# Fitting a nanobody to ATP synthase subunit delta

A mostly helical site on ATP synthase subunit delta from Winkia mixes exposed aliphatic side chains with amides and charges of both signs. A binder must cover the nonpolar patches without stripping water from polar groups that it cannot pair. All structures and binding effects here are computed, not measured, and may be mistaken.

Target: MRASSAATREAGRKVLKDGVPSAWQQMQDVASDLFSVADLVKQNPGLARALTDPARSAEDKVALAKDVFSEKTHPLAQAILNELVSGRFSSENDLSHALEDIASDGQFYWAASEGKLEQVAQELFNVTQLLQKERELRNALSDSSESRASRRAQLVQTLFAHAVSPQALTLLQRASAYPREGSLLATLRRYAQRASQLRDRKLVTVEAPQELEPAQLERLHNILRNRYGRDVDLNVSIVPSLIGGLRIHTSSHITDGTVRNALARTRERLAG

Starting nanobody: EVQLVESGGGLVQAGGSLRLSCVASGIGASLNPAAWYRQPPGNERDWVATILPNETYYADSVKGRFTVSRDNAKNTLYLQMNSLEPEDTATYYCWDIKRNIWGQGTLVTVSS

Folding the sequences together gives this model.
């Protein structure tokens, strides 16, 4: 997403964040309505063009957004849409992408309102791990055909509805139907990062040649918590071709000298 | 309850013209904004055109050949289709964007 579109998205995110205290008990409706708006914009290129046209005034675009959505949309979701269409987008697709990003934040705020944000984050973690190991399942859920988006979402429902919360289920369905950054796993990792940010935790991805034992995981967790000075969410990926122990990633790249030193010491400790 | 009824479909030779109508009825019916979609046999539904209060937008495949218009007094949306090609063969649907309501569709067949 280009800088102007990202700035507009962040303005919309601020509207959501500022509105959460007043809408706390209605966050399910807010989150659901944001996805509904995103879907309608995705499904109608003419509407998407009209709402993102730089030749139209912000006032005209807001009036159109209100006319189309206000009777059926929670006031906070409408306010977010109004803010987005007032801003600048580099392409018409960036409006629906921004709506999708903010709607996913809404799922996390809804989860928080039910005391379930950590549960939802853990569920997304677990499913991401499963899909890393299960190539055929991942491929079935990752077909990028727009014509099969609803079929992929239904497959997610069938596979996971009994295993995860409604918030996690919705996010899995969105990631499968409308993947960002070209892949299902990339989309899910982006959700995991966002959930950690909202929980004030550091997301750390660990690549290992084989599954770690519970005691090894606990030691690794303690090492990384001490390293970063805060609680850590671990995402462990199995990379059988990996030589020489573990590879550790954060939201930054692994070429940091202190990260390399920690990696060497972590390998030594886990071998002991 | 708002209902949309399309009409005007039929069989036409390539190069010919048709005018489709979509009549909206019920309390609150407006077709402003509204859209036309089409579903070719065995294929996905494709966007054709959108009409707003003061603007219209068209899919590239129909631009210059199709014209969308609205008669507010009759609550009727029109699609004038000129220079029809066999690839235009589809069931055509109107859509009340504001209410997310679809009509039943009208079949257009363009023979070569």
């Amino acid at each position: 997403m280009r800088a102007s579109s990202a700035a507009t998205r962040e303005a919309g995110r601020k509207v959501l964040k500022d509105g959460v205290p007043s809408a706390w008990q209605q966050m399910q409706d807010v989150a659901s309505d944001l996805f509904s708006v995103a879907d309608l914009v995705k499904q109608n290129p003419g509407l998407a063009r009209a709402l993102t046209d730089p030749a139209r005034s912000a006032e005209d675009k807001v009036a159109l957004a209100k006319d189309v959505f206000s009777e059926k949309t929670h006031p906070l979701a409408q306010a977010i849409l109004n803010e987005l269409v007032s801003g600048r987008f580099s392409s018409e697709n960036d409006l629906s992408h921004a709506l999708e990003d903010i709607a996913s934040d809404g799922q996390f705020y809804w989860a928080a309102s039910e005391g379930k944000l950590e549960q939802v984050a853990q569920e997304l973690f677990n499913v991401t791990q499963l899909l890393q190991k299960e190539r055929e399942l991942r491929n079935a859920l990752s077909d990028s055909s727009e014509s099969r988006a609803s079929r992929r979402a239904q497959l997610v429902q069938t596979l996971f509805a009994h295993a995860v919360s409604p918030q996690a289920l919705t996010l899995l369905q969105r990631a499968s139907a409308y993947p960002r950054e070209g892949s299902l796993l990339a989309t899910l990792r982006r959700y995991a990062q966002r959930a950690s940010q909202l929980r004030d935790r550091k997301l750390v991805t660990v690549e290992a040649p084989q599954e770690l034992e519970p005691a090894q995981l606990e030691r690794l967790h303690n090492i990384l918590r001490n390293r970063y000075g805060r609680d850590v969410d671990l995402n462990v990926s199995i990379v059988p071709s990996l030589i020489g122990g573990l590879r550790i990633h954060t939201s930054s790249h692994i070429t940091d000298g202190t990260v390399r030193n920690a990696l060497a010491r972590t390998r030594e400790r886990l071998a002991g | 309850e708002v209902q949309l009824v399309e009409s005007g479909g039929g069989l036409v030779q390539a190069g010919g013209s048709l005018r489709l109508s979509c009549v909206a009825s019920g309390i609150g019916a407006s077709l402003n904004p509204a859209a036309w979609y089409r579903q070719p046999p065995g294929n996905e539904r494709d966007w054709v055109a959108t009409i707003l209060p003061n603007e219209t937008y068209y899919a590239d495949s129909v631009k210059g050949r199709f014209t969308v218009s609205r008669d507010n007094a009759k609550n009727t949306l029109y699609l004038q289709m000129n220079s029809l090609e066999p690839e235009d063969t589809a069931t055509y649907y109107c859509w009340d964007i504001k209410r997310n309501i679809w009509g039943q569709g009208t079949l257009v067949t363009v023979s070569s």

Numbering is sequential along each chain, with no antibody scheme. All mutations are in the binder.

## 1. Design with Y57->I, Y58->F and W95->Y

With these mutations in place, the target is predicted to be engaged better than by the starting design, and all are carried forward. Binder positions 57 and 58 in CDR2 loosen their hold around target R49, as does CDR3 position 95 on target L40 and N44. Binder I97 gains packing on target L40, but the mostly lighter contacts leave the improvement unexplained.

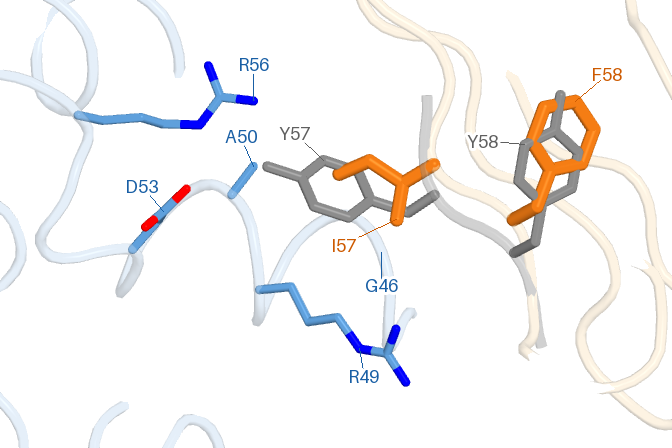
Y57->I and Y58->F beside target G46, R49 and A50, with old side chains gray, new ones orange and target residues blue. In every panel, a dashed line is a polar contact in that particular model; some don't hold up in repeat predictions, and the text doesn't count them.

## 2. Design with I57->Y and K98->T

This variant seems, by prediction, to bind less strongly than the best design so far. The tyrosine packs on target R49 and A50 and hydrogen-bonds to target D53. In CDR3, however, threonine lacks the lysine's salt bridge to target D67, a plausible cost.

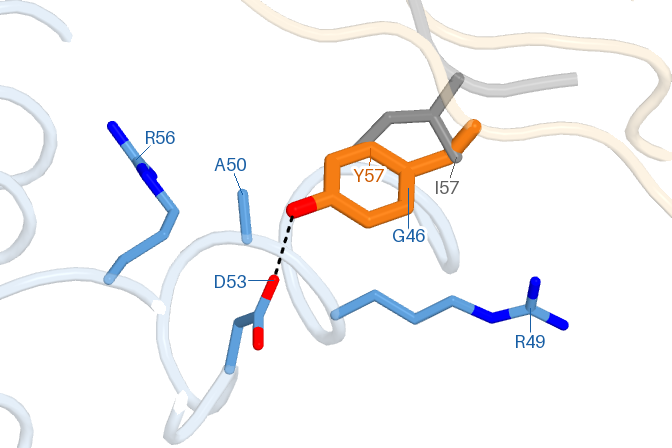
I57->Y beside target R49, A50 and D53.

## 3. Design with E55->M and R99->Q

Following these mutations, modelled binding is severely impaired, and no reliable pose emerges. Binder E55 in CDR2 forms a salt bridge with target R56, which methionine cannot supply, whereas binder R99 in CDR3 only grazes target K72.

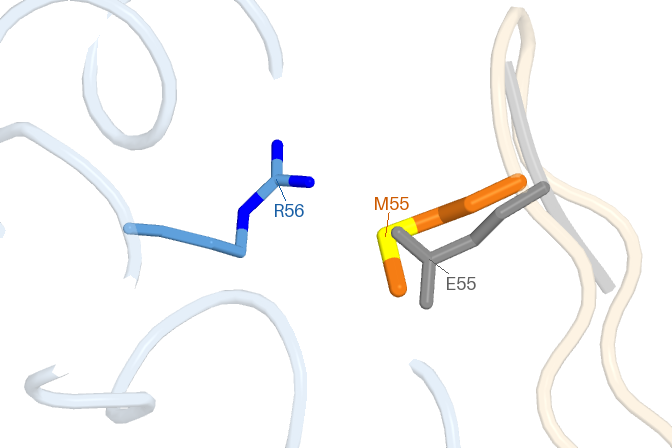
E55->M beside target R56.

## 4. Design with I57->Y and K98->A

Predicted binding goes down with this pair. The tyrosine packs as in design 2, while alanine hardly reaches target D67 and V68. Both designs lose the lysine's charge, but their shared tyrosine prevents a clean attribution.

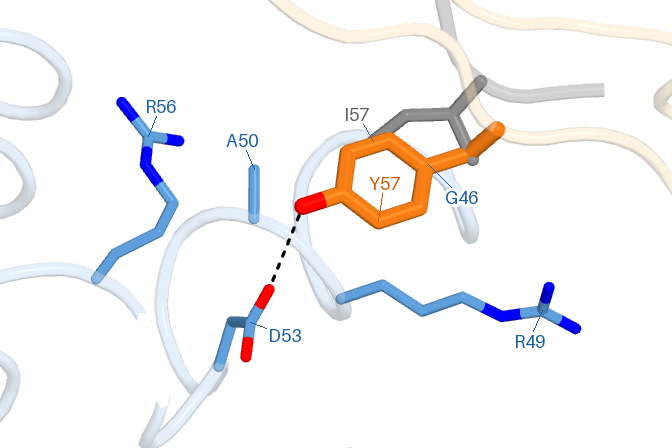
I57->Y near target G46, R49, A50 and D53.

## 5. Design with N32->Y, K98->N and R99->V

With these in place, modelled engagement is far worse than for the best design so far. CDR1 position 32 has no stable contact before or after, and binder V99 has none either. Binder N98 bonds to target K72 through its backbone but gives up target D67 and V68, probably the more important change.

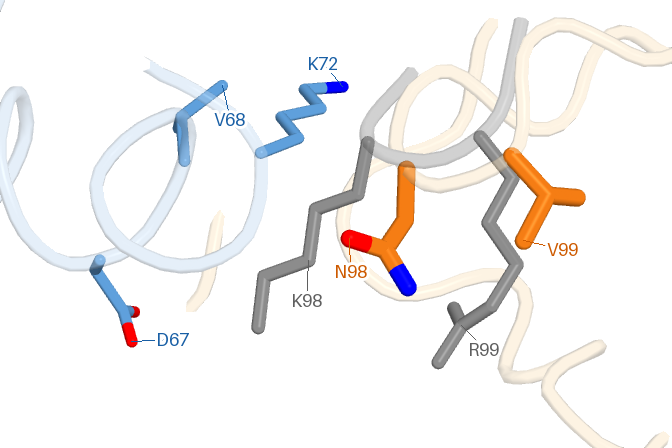
K98->N and R99->V beside target D67, V68 and K72.

## 6. Design with N32->S, I97->V and K98->Y

This variant is expected to bind much less strongly, and cannot be placed with confidence. Valine shortens the binder side chain that covers target L40, and tyrosine removes the charge facing target D67. Either could contribute.

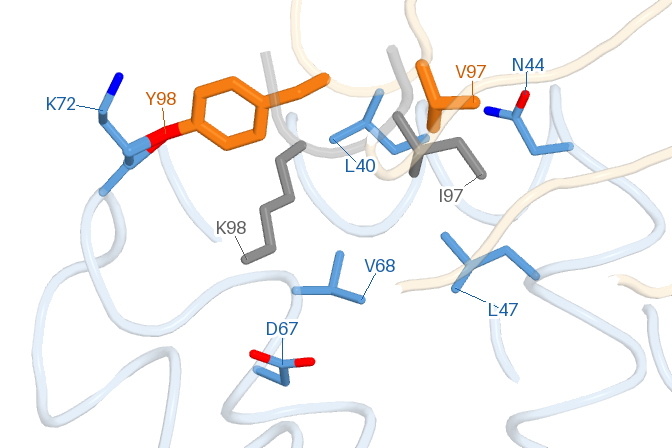
I97->V and K98->Y near target L40, D67 and V68.

## 7. Design with L52->E and E55->D

Following these CDR2 mutations, the complex shows greatly impaired predicted binding and no dependable pose. Aspartate preserves the charge facing target R56. Glutamate, however, replaces a leucine packed on target L64, where burying a carboxylate would probably be costly.

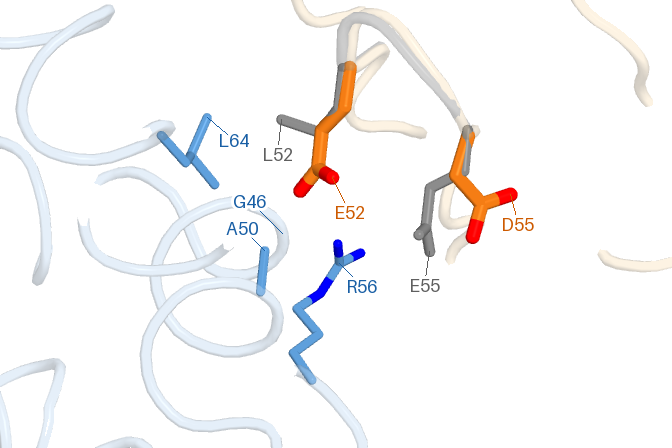
L52->E and E55->D, laid onto the earlier pose, near target R56 and L64.

## 8. Design with T50->N and L52->Y

Computed binding falls sharply with this pair, leaving the pose uncertain. Binder T50 in CDR2 rests on target G46, and binder L52 on target L64. Larger, more polar replacements may fit poorly against this close, largely nonpolar surface.

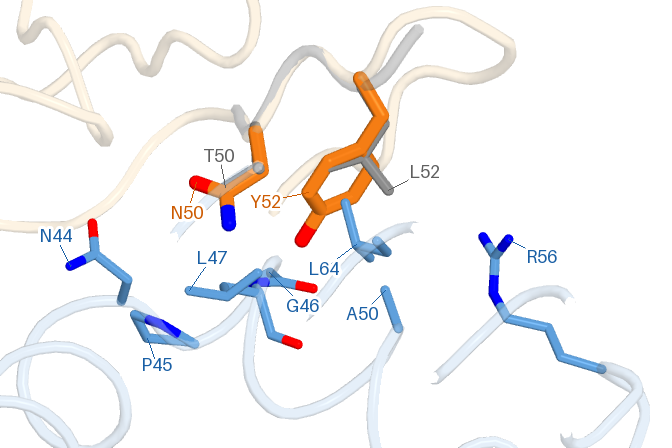
T50->N and L52->Y, laid onto the earlier pose, near target G46 and L64.

## 9. Design with E55->Q and R99->Q

With both glutamines in place, the target is predicted to be engaged about as well as by the best design so far, which is retained. Binder Q55 trades the salt bridge to target R56 for a hydrogen bond, and binder Q99 still only brushes target K72. Design 3 differs only in having M55, suggesting that this position needs a hydrogen-bond acceptor, charged or not.

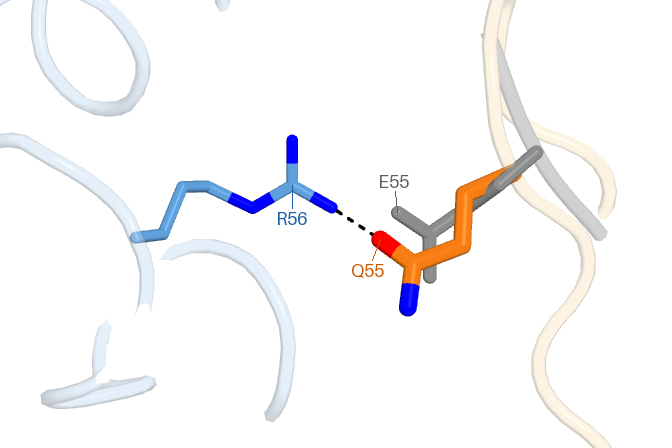
E55->Q beside target R56.

## 10. Design with L52->Y and F58->L

In the model, this variant binds far less strongly and has no settled pose. Binder F58 makes only light contact with target R49, so suspicion falls on the tyrosine facing target L64, shared with design 8 though never tested alone.

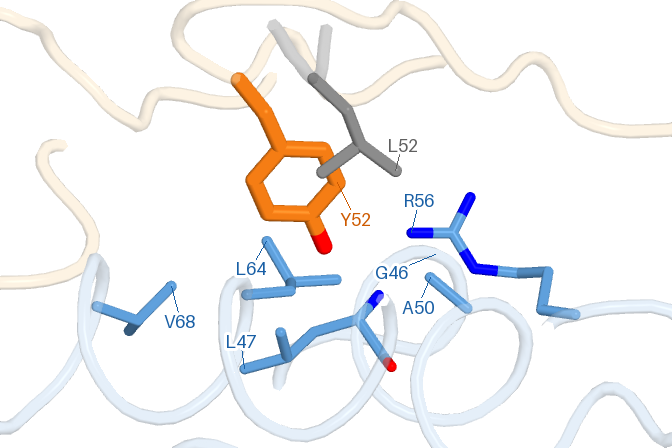
L52->Y near target A50 and L64.

## 11. Design with I57->Y and I97->F

Following these mutations, predicted binding improves, and both are carried forward. Binder Y57 packs across target G46, R49 and A50. Where isoleucine packs only on target L40, binder F97 also covers target N44 and V68, apparently filling more of the site. Tyrosine's compatibility here points toward the loss of binder K98 as the problem in designs 2 and 4.

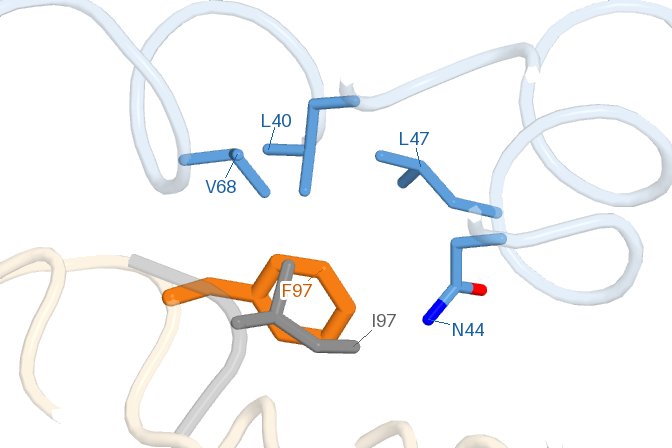
I97->F among target L40, N44, L47 and V68.

## 12. Design with P33->F and E55->D

Computed binding goes up with this pair, which becomes part of the best design so far. In CDR1, phenylalanine packs on target D67 and V68, which proline scarcely touches. The shorter aspartate keeps the salt bridge to target R56 and no longer sits close to the like-charged target D53. Either may help, and aspartate's acceptance here casts further suspicion on L52->E in design 7.

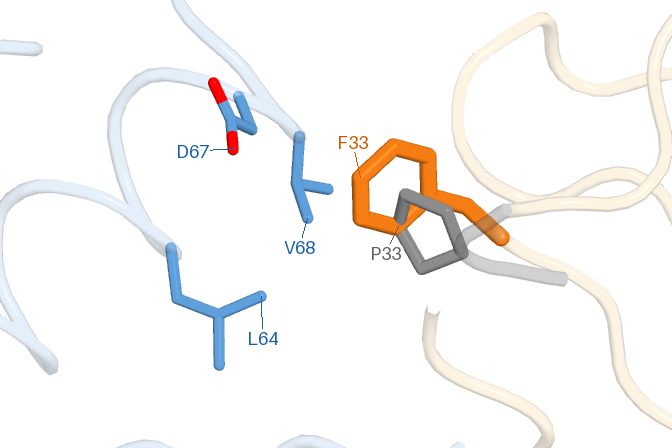
P33->F beside target L64, D67 and V68.

## 13. Design with L52->F and F97->I

With these in place, modelled engagement is worse than for the best design so far. Binder F52 adds contacts with target G46, L47 and A50, but binder I97 largely gives up the ring's packing on target L40, L47 and V68. Binder T50 also loses its hydrogen bond to target N44. Added bulk at 52 apparently does not compensate.

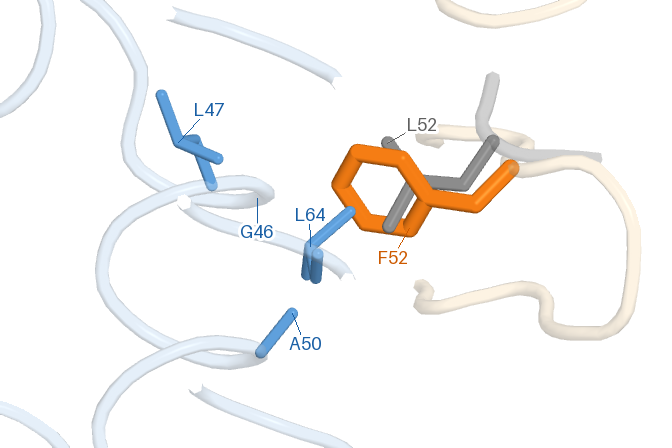
L52->F among target G46, L47, A50 and L64.

## 14. Design with A35->W, D55->L and Y95->R

This variant is predicted to bind far less strongly, with no trustworthy pose. Tryptophan in CDR1 may crowd target N44, leucine cannot pair with target R56, and arginine brings charge near target L40. Their effects cannot be separated.

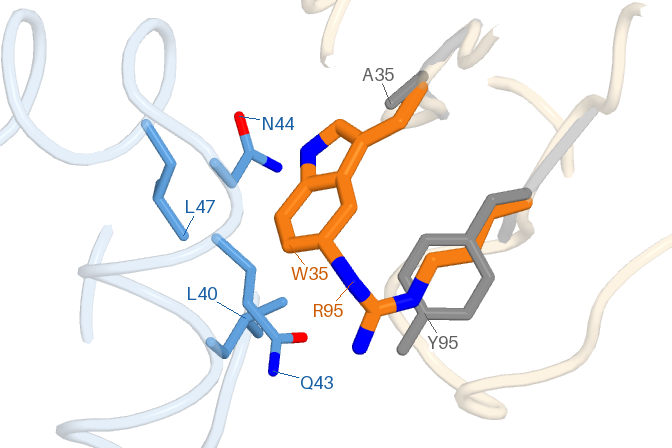
A35->W and Y95->R, laid onto the earlier pose, near target L40 and N44.

## 15. Design with L52->V, F97->L and K98->Y

Following these mutations, modelled binding is greatly impaired. Binder V52 still reaches target L64, but binder L97 loses packing on target L40 and V68. Binder Y98 hydrogen-bonds to target E71 instead of the backbone of target D67. These losses around CDR3 may outweigh the new contacts.

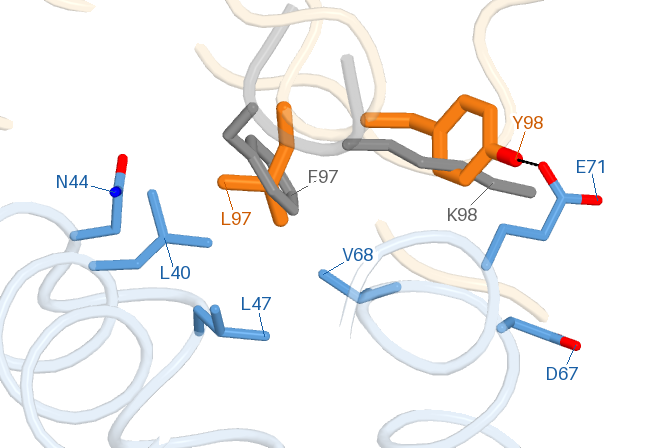
F97->L and K98->Y near target L40, D67, V68 and E71.

## 16. Design with T50->K and Y57->F

Predicted binding drops steeply with this pair, and no convincing pose remains. Lysine puts a long, charged side chain where threonine fits against target G46 and hydrogen-bonds to target N44. Phenylalanine lacks the hydroxyl for bonding to target R56. Since position 57 tolerates isoleucine earlier, lysine is the likelier cause.

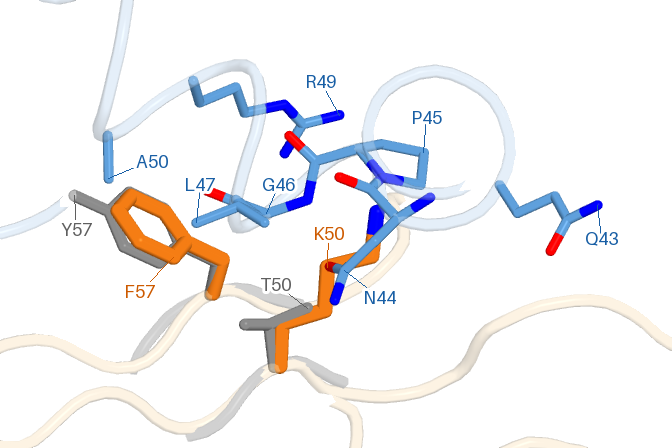
T50->K and Y57->F, laid onto the earlier pose, near target N44, G46 and R49.

## What the target asks of a binder

Design 12 is the best overall, with a confidently modelled interface and much better predicted binding than the start. It carries P33->F, E55->D, Y58->F, W95->Y and I97->F.

Final nanobody: EVQLVESGGGLVQAGGSLRLSCVASGIGASLNFAAWYRQPPGNERDWVATILPNDTYFADSVKGRFTVSRDNAKNTLYLQMNSLEPEDTATYYCYDFKRNIWGQGTLVTVSS

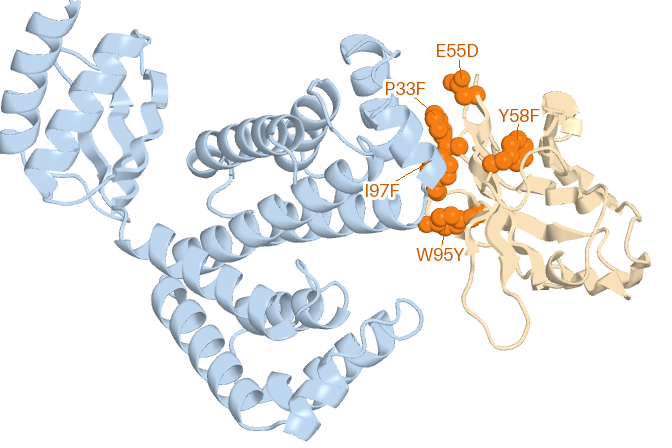
The final complex, with the target pale blue, the binder pale orange and side chains that differ from the start as orange spheres.

The predictions favor aromatic cover of the target's nonpolar surface: binder F97 on target L40, L47 and V68, binder F33 on target D67 and V68, and binder Y57 along target G46, R49 and A50. In the unmutated framework, binder W47 packs on target P45, G46 and R49, and binder Y37 bonds to the backbone of target Q43.

They also favor a small polar T50 against target N44 and G46, an aliphatic L52 against target L64, an acid or amide at binder position 55 for target R56, and binder K98 beside target D67. Designs fare worse whenever they replace binder T50, L52 or K98, or put a hydrophobic side chain at 55. Those changes always come with others, but on these predictions they are the ones to avoid.